# Nanobody side chains at a helical site on a YdhG-like protein

The target, a YdhG-like domain-containing protein from Bacteroidota, presents a largely helical site where phenylalanines lie among acidic, amide and basic side chains. A binder has to cover the nonpolar surface while leaving those polar groups with either a partner or access to water.

Target sequence: MGKKGAMPIFETVDDYIANQSEEAQGVLQELRAIIKEAVPDALELPNYKVPSFTLIRETKPEQQIMIAAYAKFISFYPFPAVVEQFEDELKDYKHGKGSVSFPFNKPLPKELIIKMIQFRKDEISNLN

Starting nanobody: QVQLQESGGGLVQAGGSLRLSCAVSGSIFNGYLLGWYRQAPGKQREFVASITISGITVYRDSVKGRFTISRDNAKNTVYLQMNSLKPEDTAVYYCNAKRFSRSPFTETERYWGQGTQVTVSS

The predicted pose of the binder on its target:
Amino acid sequence: MGKKGAMPIFETVDDYIANQSEEAQGVLQELRAIIKEAVPDALELPNYKVPSFTLIRETKPEQQIMIAAYAKFISFYPFPAVVEQFEDELKDYKHGKGSVSFPFNKPLPKELIIKMIQFRKDEISNLN
Amino acid sequence: QVQLQESGGGLVQAGGSLRLSCAVSGSIFNGYLLGWYRQAPGKQREFVASITISGITVYRDSVKGRFTISRDNAKNTVYLQMNSLKPEDTAVYYCNAKRFSRSPFTETERYWGQGTQVTVSS
């Protein structure tokens, strides 16, 4: 169980990943690659807490996609409306209002993740 | 305001096809997630398919491969091509427009058409 309270400050996504368990590092790198495949121009930011990805330049931090490693799973944060829209396809995964948990013992659902990221990009593009 | 008008429903034999259309009027066709839901008697309304302005589609598992959602942005129209229809597809089909929300804590606005009946006989 990780520490409660302040998270370590990381200068890069590479630094964040290097400080996780060996198992988490592999899955984080795979998820990172999926995000870059979905949006090749995504900007990686550490945001001092967890890896964040800006899908469209000059958008606000709360519009970023985030990922975080835990003891036995990765949390993926694509935004609440995305999780709601993909509810049927996410029925086999634990998910919260704006998060999806990908356990280390299952392959990442690459095609589903790409669709969710692309949906989020469209969502951001259509905000007033 | 957003107004939705469905058409194309009817009676069809199992294995047959129908194409539903939804004309979307109003000033914000492009700012909405467009889609289709259906409701059979005595059941909850259920998601069928949705499409974004850039063409990202999502389908209910039970219709994937049989139904195709599409949009014609010049005509402000959304279509649902329904192939290989089954009696279980019998329902009133509703066109839906959902506004994207900037806030995770705000309920999204949704607009519904009046519905069109699809009946699949065996």

All structures and outcomes here come from computation, not from an assay. Numbering is sequential along each chain and follows no antibody scheme.

At the start, the binder's CDR2 hydrogen-bonds to target Gln85 through Ser50 and to target Asp122 through Thr52 and Ser54. Binder Leu33, Ile56, Val58 and Phe100 gather around target Phe86 and Phe119, while CDR3 residues Lys98 and Arg110 pair with target Glu84. Each mutant is made from the best design so far, the incumbent, and compared with it.

## CDR2 and CDR3 along the target's helices

Together, I56L and R110Y are predicted to compromise affinity severely. In the incumbent, binder Ile56 rests on target Gln118 and Phe119, and binder Arg110 forms a salt bridge with target Glu84. The mutations reshape the first side chain and remove the charge of the second. The mutant cannot be placed reliably on the target, and this pair alone cannot apportion the blame.

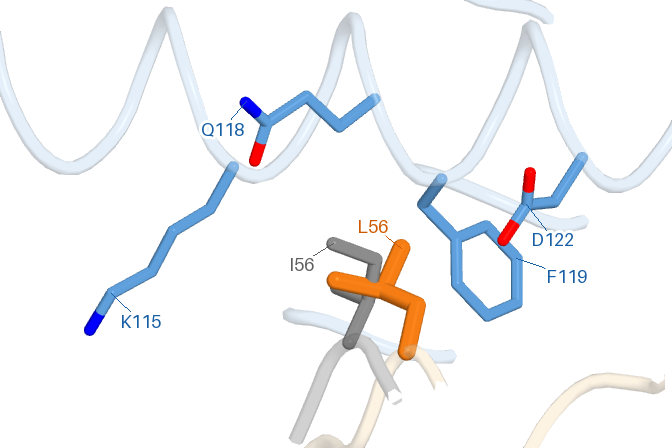
I56L, with the old side chain gray, the new one orange, and target Lys115, Gln118, Phe119 and Asp122 blue. Dashes in these pictures mark polar contacts in a single prediction; a bond that most other predictions lack is treated as absent in the text.

If V58S and S101V are made, binding is likely to be far poorer. Binder Val58 lies against target Phe86, while binder Ser101 only grazes target Phe79, Glu123 and Leu127. No dependable complex emerges. Lost nonpolar cover at 58 or a lost hydroxyl at 101 could each be responsible.

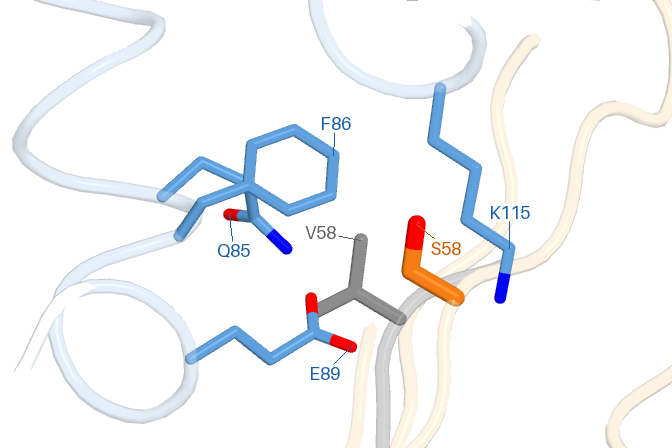
V58S beside target Gln85, Phe86, Glu89 and Lys115.

Following I56L alone, predicted affinity decreases sharply relative to the incumbent. Leucine is as large and as nonpolar as isoleucine but branches one carbon farther from the backbone. The fit against target Gln118 and Phe119 may depend on that shape, although the mutant gives no trustworthy structure to check.

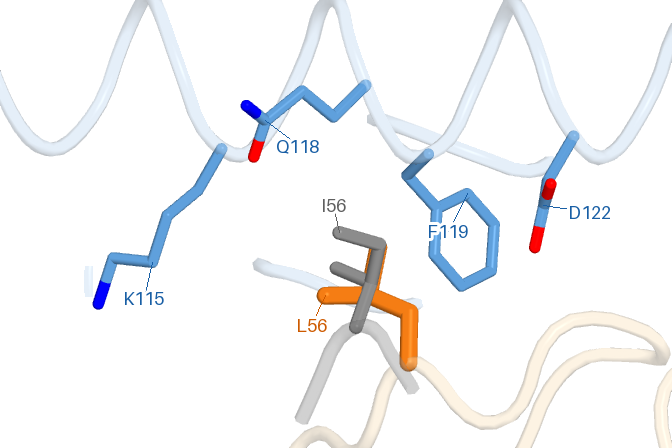
I56L facing target Gln118 and Phe119.

Combining S54G with I56L also greatly compromises modelled affinity. Glycine removes the hydroxyl that binder Ser54 offers to target Asp122, and the binding geometry is again uncertain. Any added flexibility fails to rescue the leucine, and the glycine's own effect remains unknown.

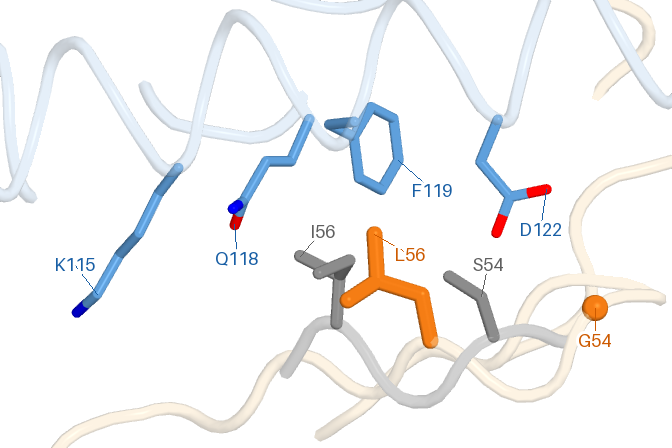
I56L and S54G near target Gln118, Phe119 and Asp122.

## CDR3 around target Glu84 and Glu123

If K98L is made, binding is likely to be better, and this mutant becomes the incumbent. Binder Lys98 gives up its salt bridge to target Glu84 for a leucine that just brushes target Gln85. Elsewhere, binder Tyr37 gains a hydrogen bond to that glutamine, binder Ile56 reaches target Lys115, and binder Phe100 exchanges target Asn126 for Ala81. Possibly the salt bridge does not repay the cost of stripping water from the lysine.

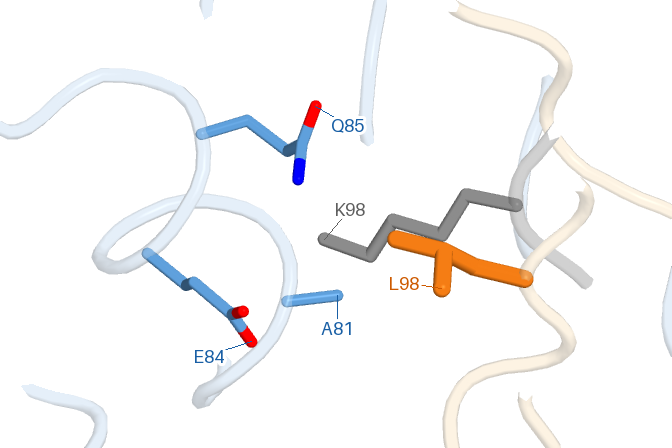
K98L beside target Ala81, Glu84 and Gln85.

Following F100I and T108V, computed affinity increases, and both are carried forward. Binder Phe100 contacts target Ala81 and Glu123, whereas isoleucine lies along target Glu123, Asn126 and Leu127. Binder Val108 meets target Glu84, where threonine has no stable partner. Binder Ile53 also engages target Asp122 and Asn126, though some contacts with target Gln85 and Lys115 disappear. The loops seem to settle differently, and neither mutation can be credited alone.

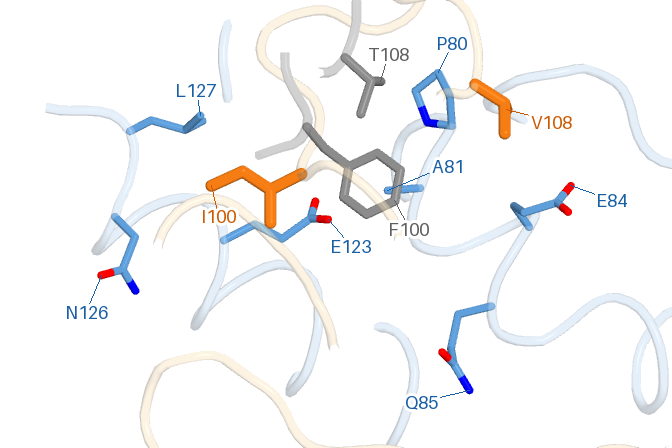
F100I and T108V among target Ala81, Glu84, Glu123, Asn126 and Leu127.

The I53V and I100M pair is expected to compromise affinity heavily. In the incumbent, both isoleucines touch target Asn126, and the backbone of binder Ile53 hydrogen-bonds to target Asp122. The mutant has no convincing bound arrangement. Flexible methionine may fill the space beside target Glu123 and Leu127 poorly, but it is not tested alone.

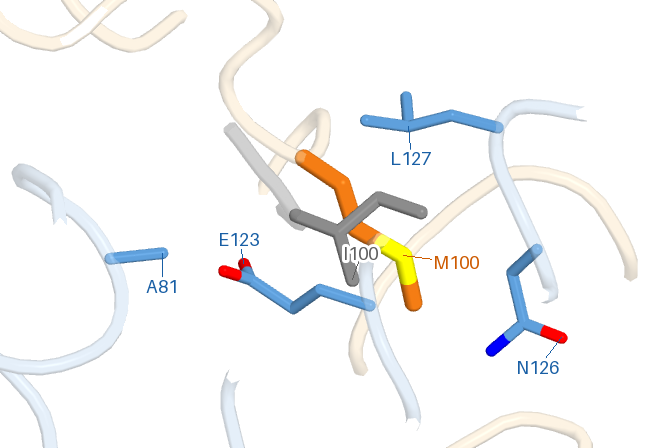
I100M near target Ala81, Glu123, Asn126 and Leu127.

With S103K, binding is likely to be poorer. Serine and lysine alike only skim target Phe79 and Pro80, and binder Phe105 gains a contact with target Tyr77. These contacts do not explain the decline.

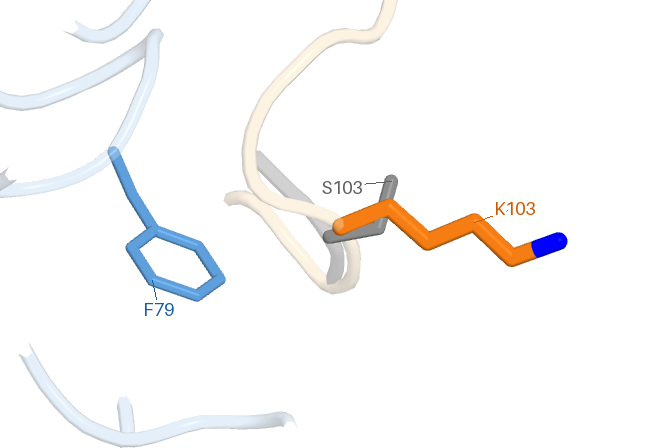
S103K next to target Phe79.

## CDR2 against target Asp122 and Phe86

Predicted affinity falls steeply following S54D. Binder Ser54 hydrogen-bonds to target Asp122 through both its backbone and its hydroxyl. Aspartate replaces that side-chain donor with a negative charge facing another carboxylate. Repulsion is a plausible cause, inferred from the incumbent because the mutant's placement is unreliable.

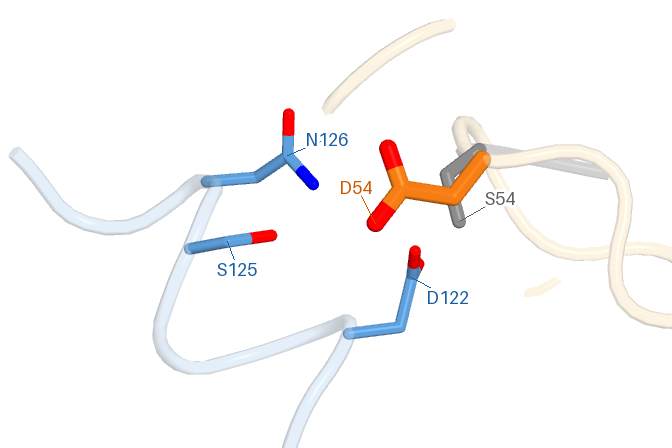
S54D, overlaid on the earlier design's pose, with target Asp122, Ser125 and Asn126.

The V58F mutation boosts predicted affinity and joins the incumbent. Binder Val58 by now touches target Phe86 and Phe119, and phenylalanine keeps both while adding target Lys115. The larger ring probably covers this aromatic patch and the lysine's hydrocarbon stem more fully. Binder Ile56 leaves target Phe119, while binder Leu33 and Val108 pick up target Gln85 and Pro80, respectively.

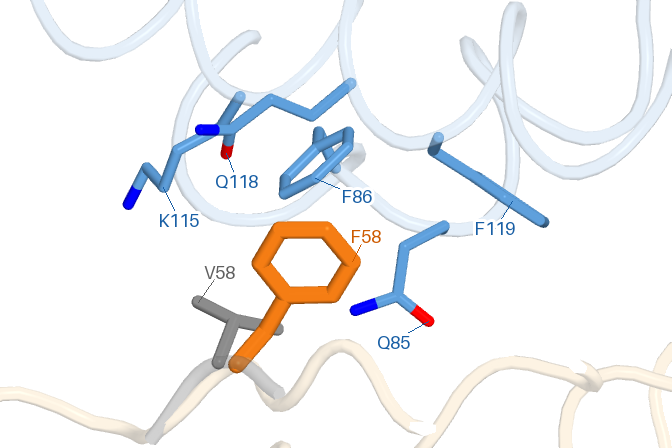
V58F among target Phe86, Lys115 and Phe119.

## CDR3 over target Phe79 and Pro80

If S101Y is made, binding is likely to be much poorer. Binder Ser101 is now closely engaged: it sits against target Phe79, hydrogen-bonds to the backbone of target Ala81, and uses its own backbone to bond with target Arg120 and Glu123. A tyrosine ring probably cannot preserve this compact network, and no credible complex is found.

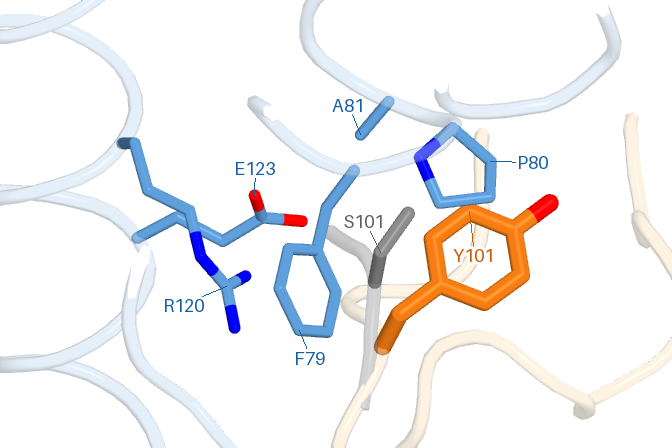
S101Y with target Phe79, Ala81, Arg120 and Glu123.

Modelled affinity is maintained following P104L, so the incumbent keeps its proline. Leucine retains the contact with target Phe79 and extends to target Tyr77, but binder Ser101 loses its own contact with that phenylalanine. The gain and loss may cancel.

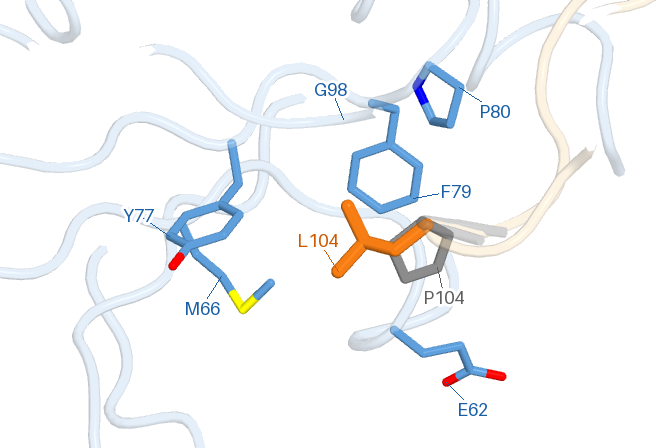
P104L near target Tyr77, Phe79 and Pro80.

## CDR1 and CDR3 at target Glu84 and Gln85

The L33V and V108F mutations together leave predicted affinity about the same, and neither is kept. Shortening binder Leu33 in CDR1 preserves contact with target Phe119 but loses target Gln85. Binder Phe108 covers target Pro80 and Glu84 just as valine does. Binder Ile56 and Glu107 gain packing against target Asp122 and Lys97, respectively. The mutations could each be neutral or could offset one another.

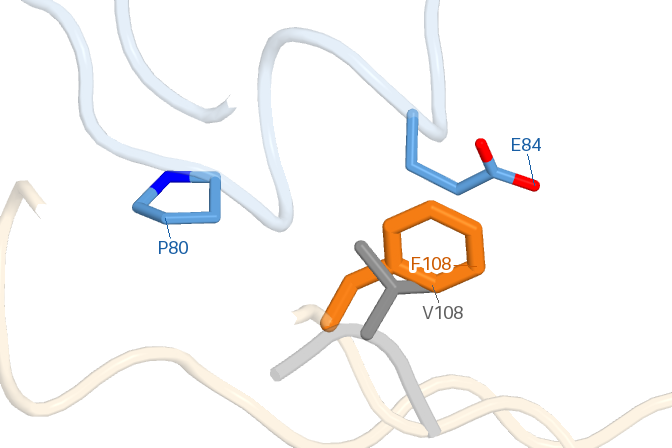
V108F beside target Pro80 and Glu84.

With L98I, binding is likely to be far poorer. Binder Leu98 now nestles against target Ala81, Glu84 and Gln85. Isoleucine keeps the first two and loses the glutamine, while binder Ile56 gains target Asp122. Branching nearer the backbone may suit this space badly, though the contact changes look small for so large a drop.

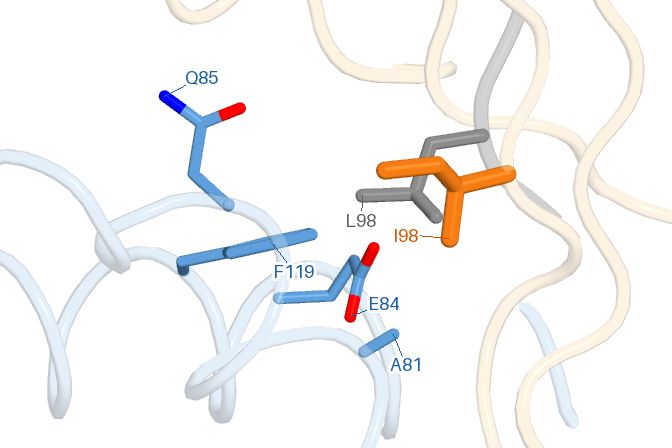
L98I among target Ala81, Glu84, Gln85 and Phe119.

## The rims near target Asn126 and Pro80

Following I53V and F105Y, computed affinity holds roughly steady and the incumbent stays. Binder Val53 reproduces isoleucine's backbone hydrogen bond to target Asp122 and its packing against target Asn126. Binder Phe105 scarcely reaches target Pro80, and tyrosine makes no lasting contact. Tolerance of valine here points to I100M as the likelier cause of the earlier loss with I53V.

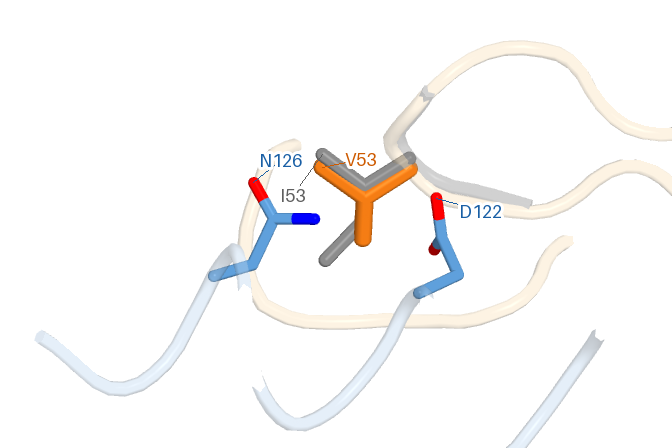
I53V next to target Asp122 and Asn126.

The F105M mutation is predicted to spare affinity and is not adopted. Methionine gives up phenylalanine's faint contact with target Pro80 and finds no regular partner. As with tyrosine, this suggests that the side chain at binder position 105 contributes little.

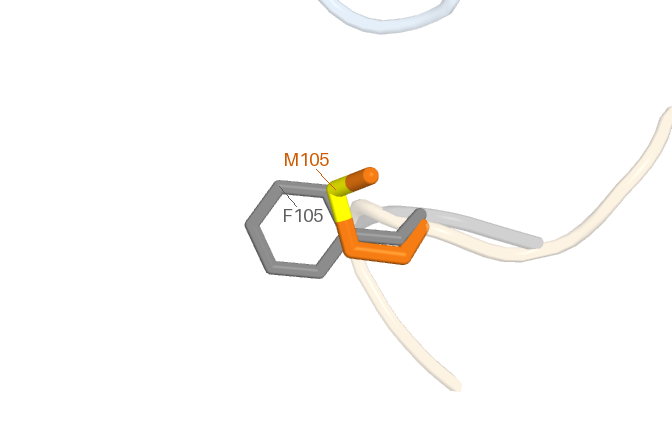
F105M, with no target residue close enough to be drawn.

## The aromatic patches at target Phe86 and Phe79

If F58I is made, binding is likely to be much weaker. Isoleucine still touches target Phe86 and Phe119 but misses target Lys115. Binder Phe47 also loses a backbone hydrogen bond to target Asp88, and binder Val108 leaves target Pro80. Like the comparison with valine, this suggests that the ring's reach matters beyond simple hydrophobicity.

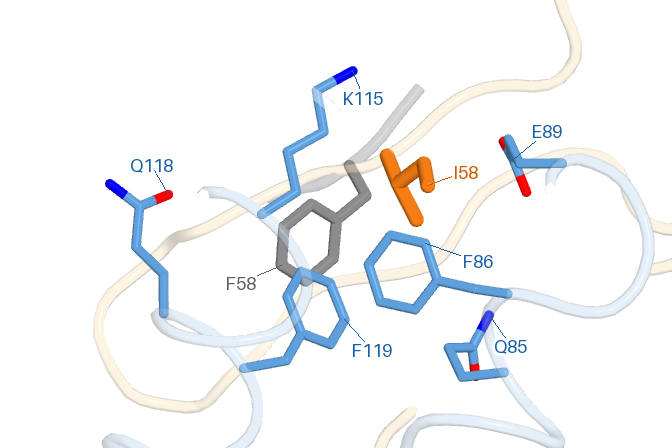
F58I among target Phe86, Lys115 and Phe119.

Predicted affinity decreases greatly following S101A, and the mutant has no well-defined place on the target. Alanine lacks the hydroxyl with which binder Ser101 bonds to the backbone of target Ala81. Since both a small replacement and bulky tyrosine fare badly, losing that bond is a better common explanation than crowding.

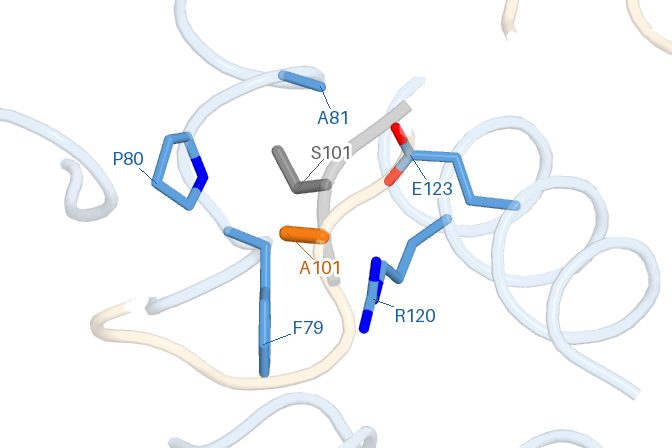
S101A with target Phe79, Ala81, Arg120 and Glu123.

## The whole interface

The best design carries V58F, K98L, F100I and T108V. It is predicted to bind far better than the starting nanobody, with a confidently modelled interface.

Final sequence: QVQLQESGGGLVQAGGSLRLSCAVSGSIFNGYLLGWYRQAPGKQREFVASITISGITFYRDSVKGRFTISRDNAKNTVYLQMNSLKPEDTAVYYCNALRISRSPFTEVERYWGQGTQVTVSS

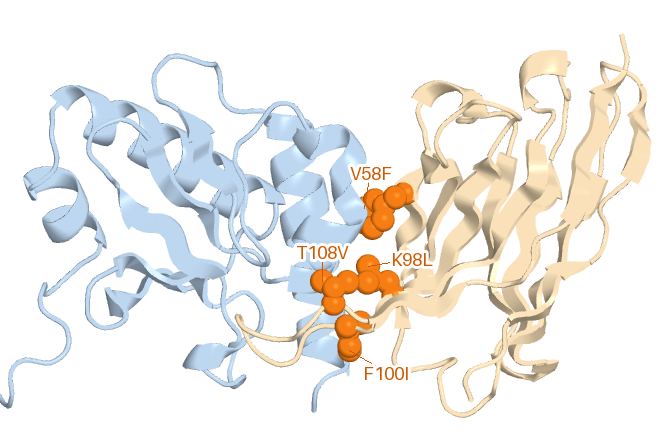
The final complex, with the target pale blue, the binder pale orange and side chains that differ from the start as orange spheres.

The predictions favor nonpolar side chains of particular shapes, even beside acidic target residues. Binder position 58 does best with an aromatic ring spanning target Phe86, Lys115 and Phe119. Position 98 prefers leucine to lysine or isoleucine against target Ala81, Glu84 and Gln85. Binder Ile100 along target Glu123, Asn126 and Leu127, and binder Val108 on target Pro80 and Glu84, are favored as a pair.

Small hydroxyl side chains supply the polar anchors in the model: binder Ser101 at the backbone of target Ala81, binder Thr52 and Ser54 at target Asp122, and binder Ser50 at target Gln85. Binder Arg110 and Glu107 add salt bridges to target Glu84 and Lys97. Of these positions, only 54 and 101 are tested singly.

The predictions argue against an acid facing target Asp122, replacing binder Ser101, lysine at 103 and probably methionine at 100. They also warn against treating leucine and isoleucine as interchangeable, since the swap is costly at 98 and, in the starting design, at 56. Binder positions 53, 104 and 105 accept the replacements tried, without predicted gain.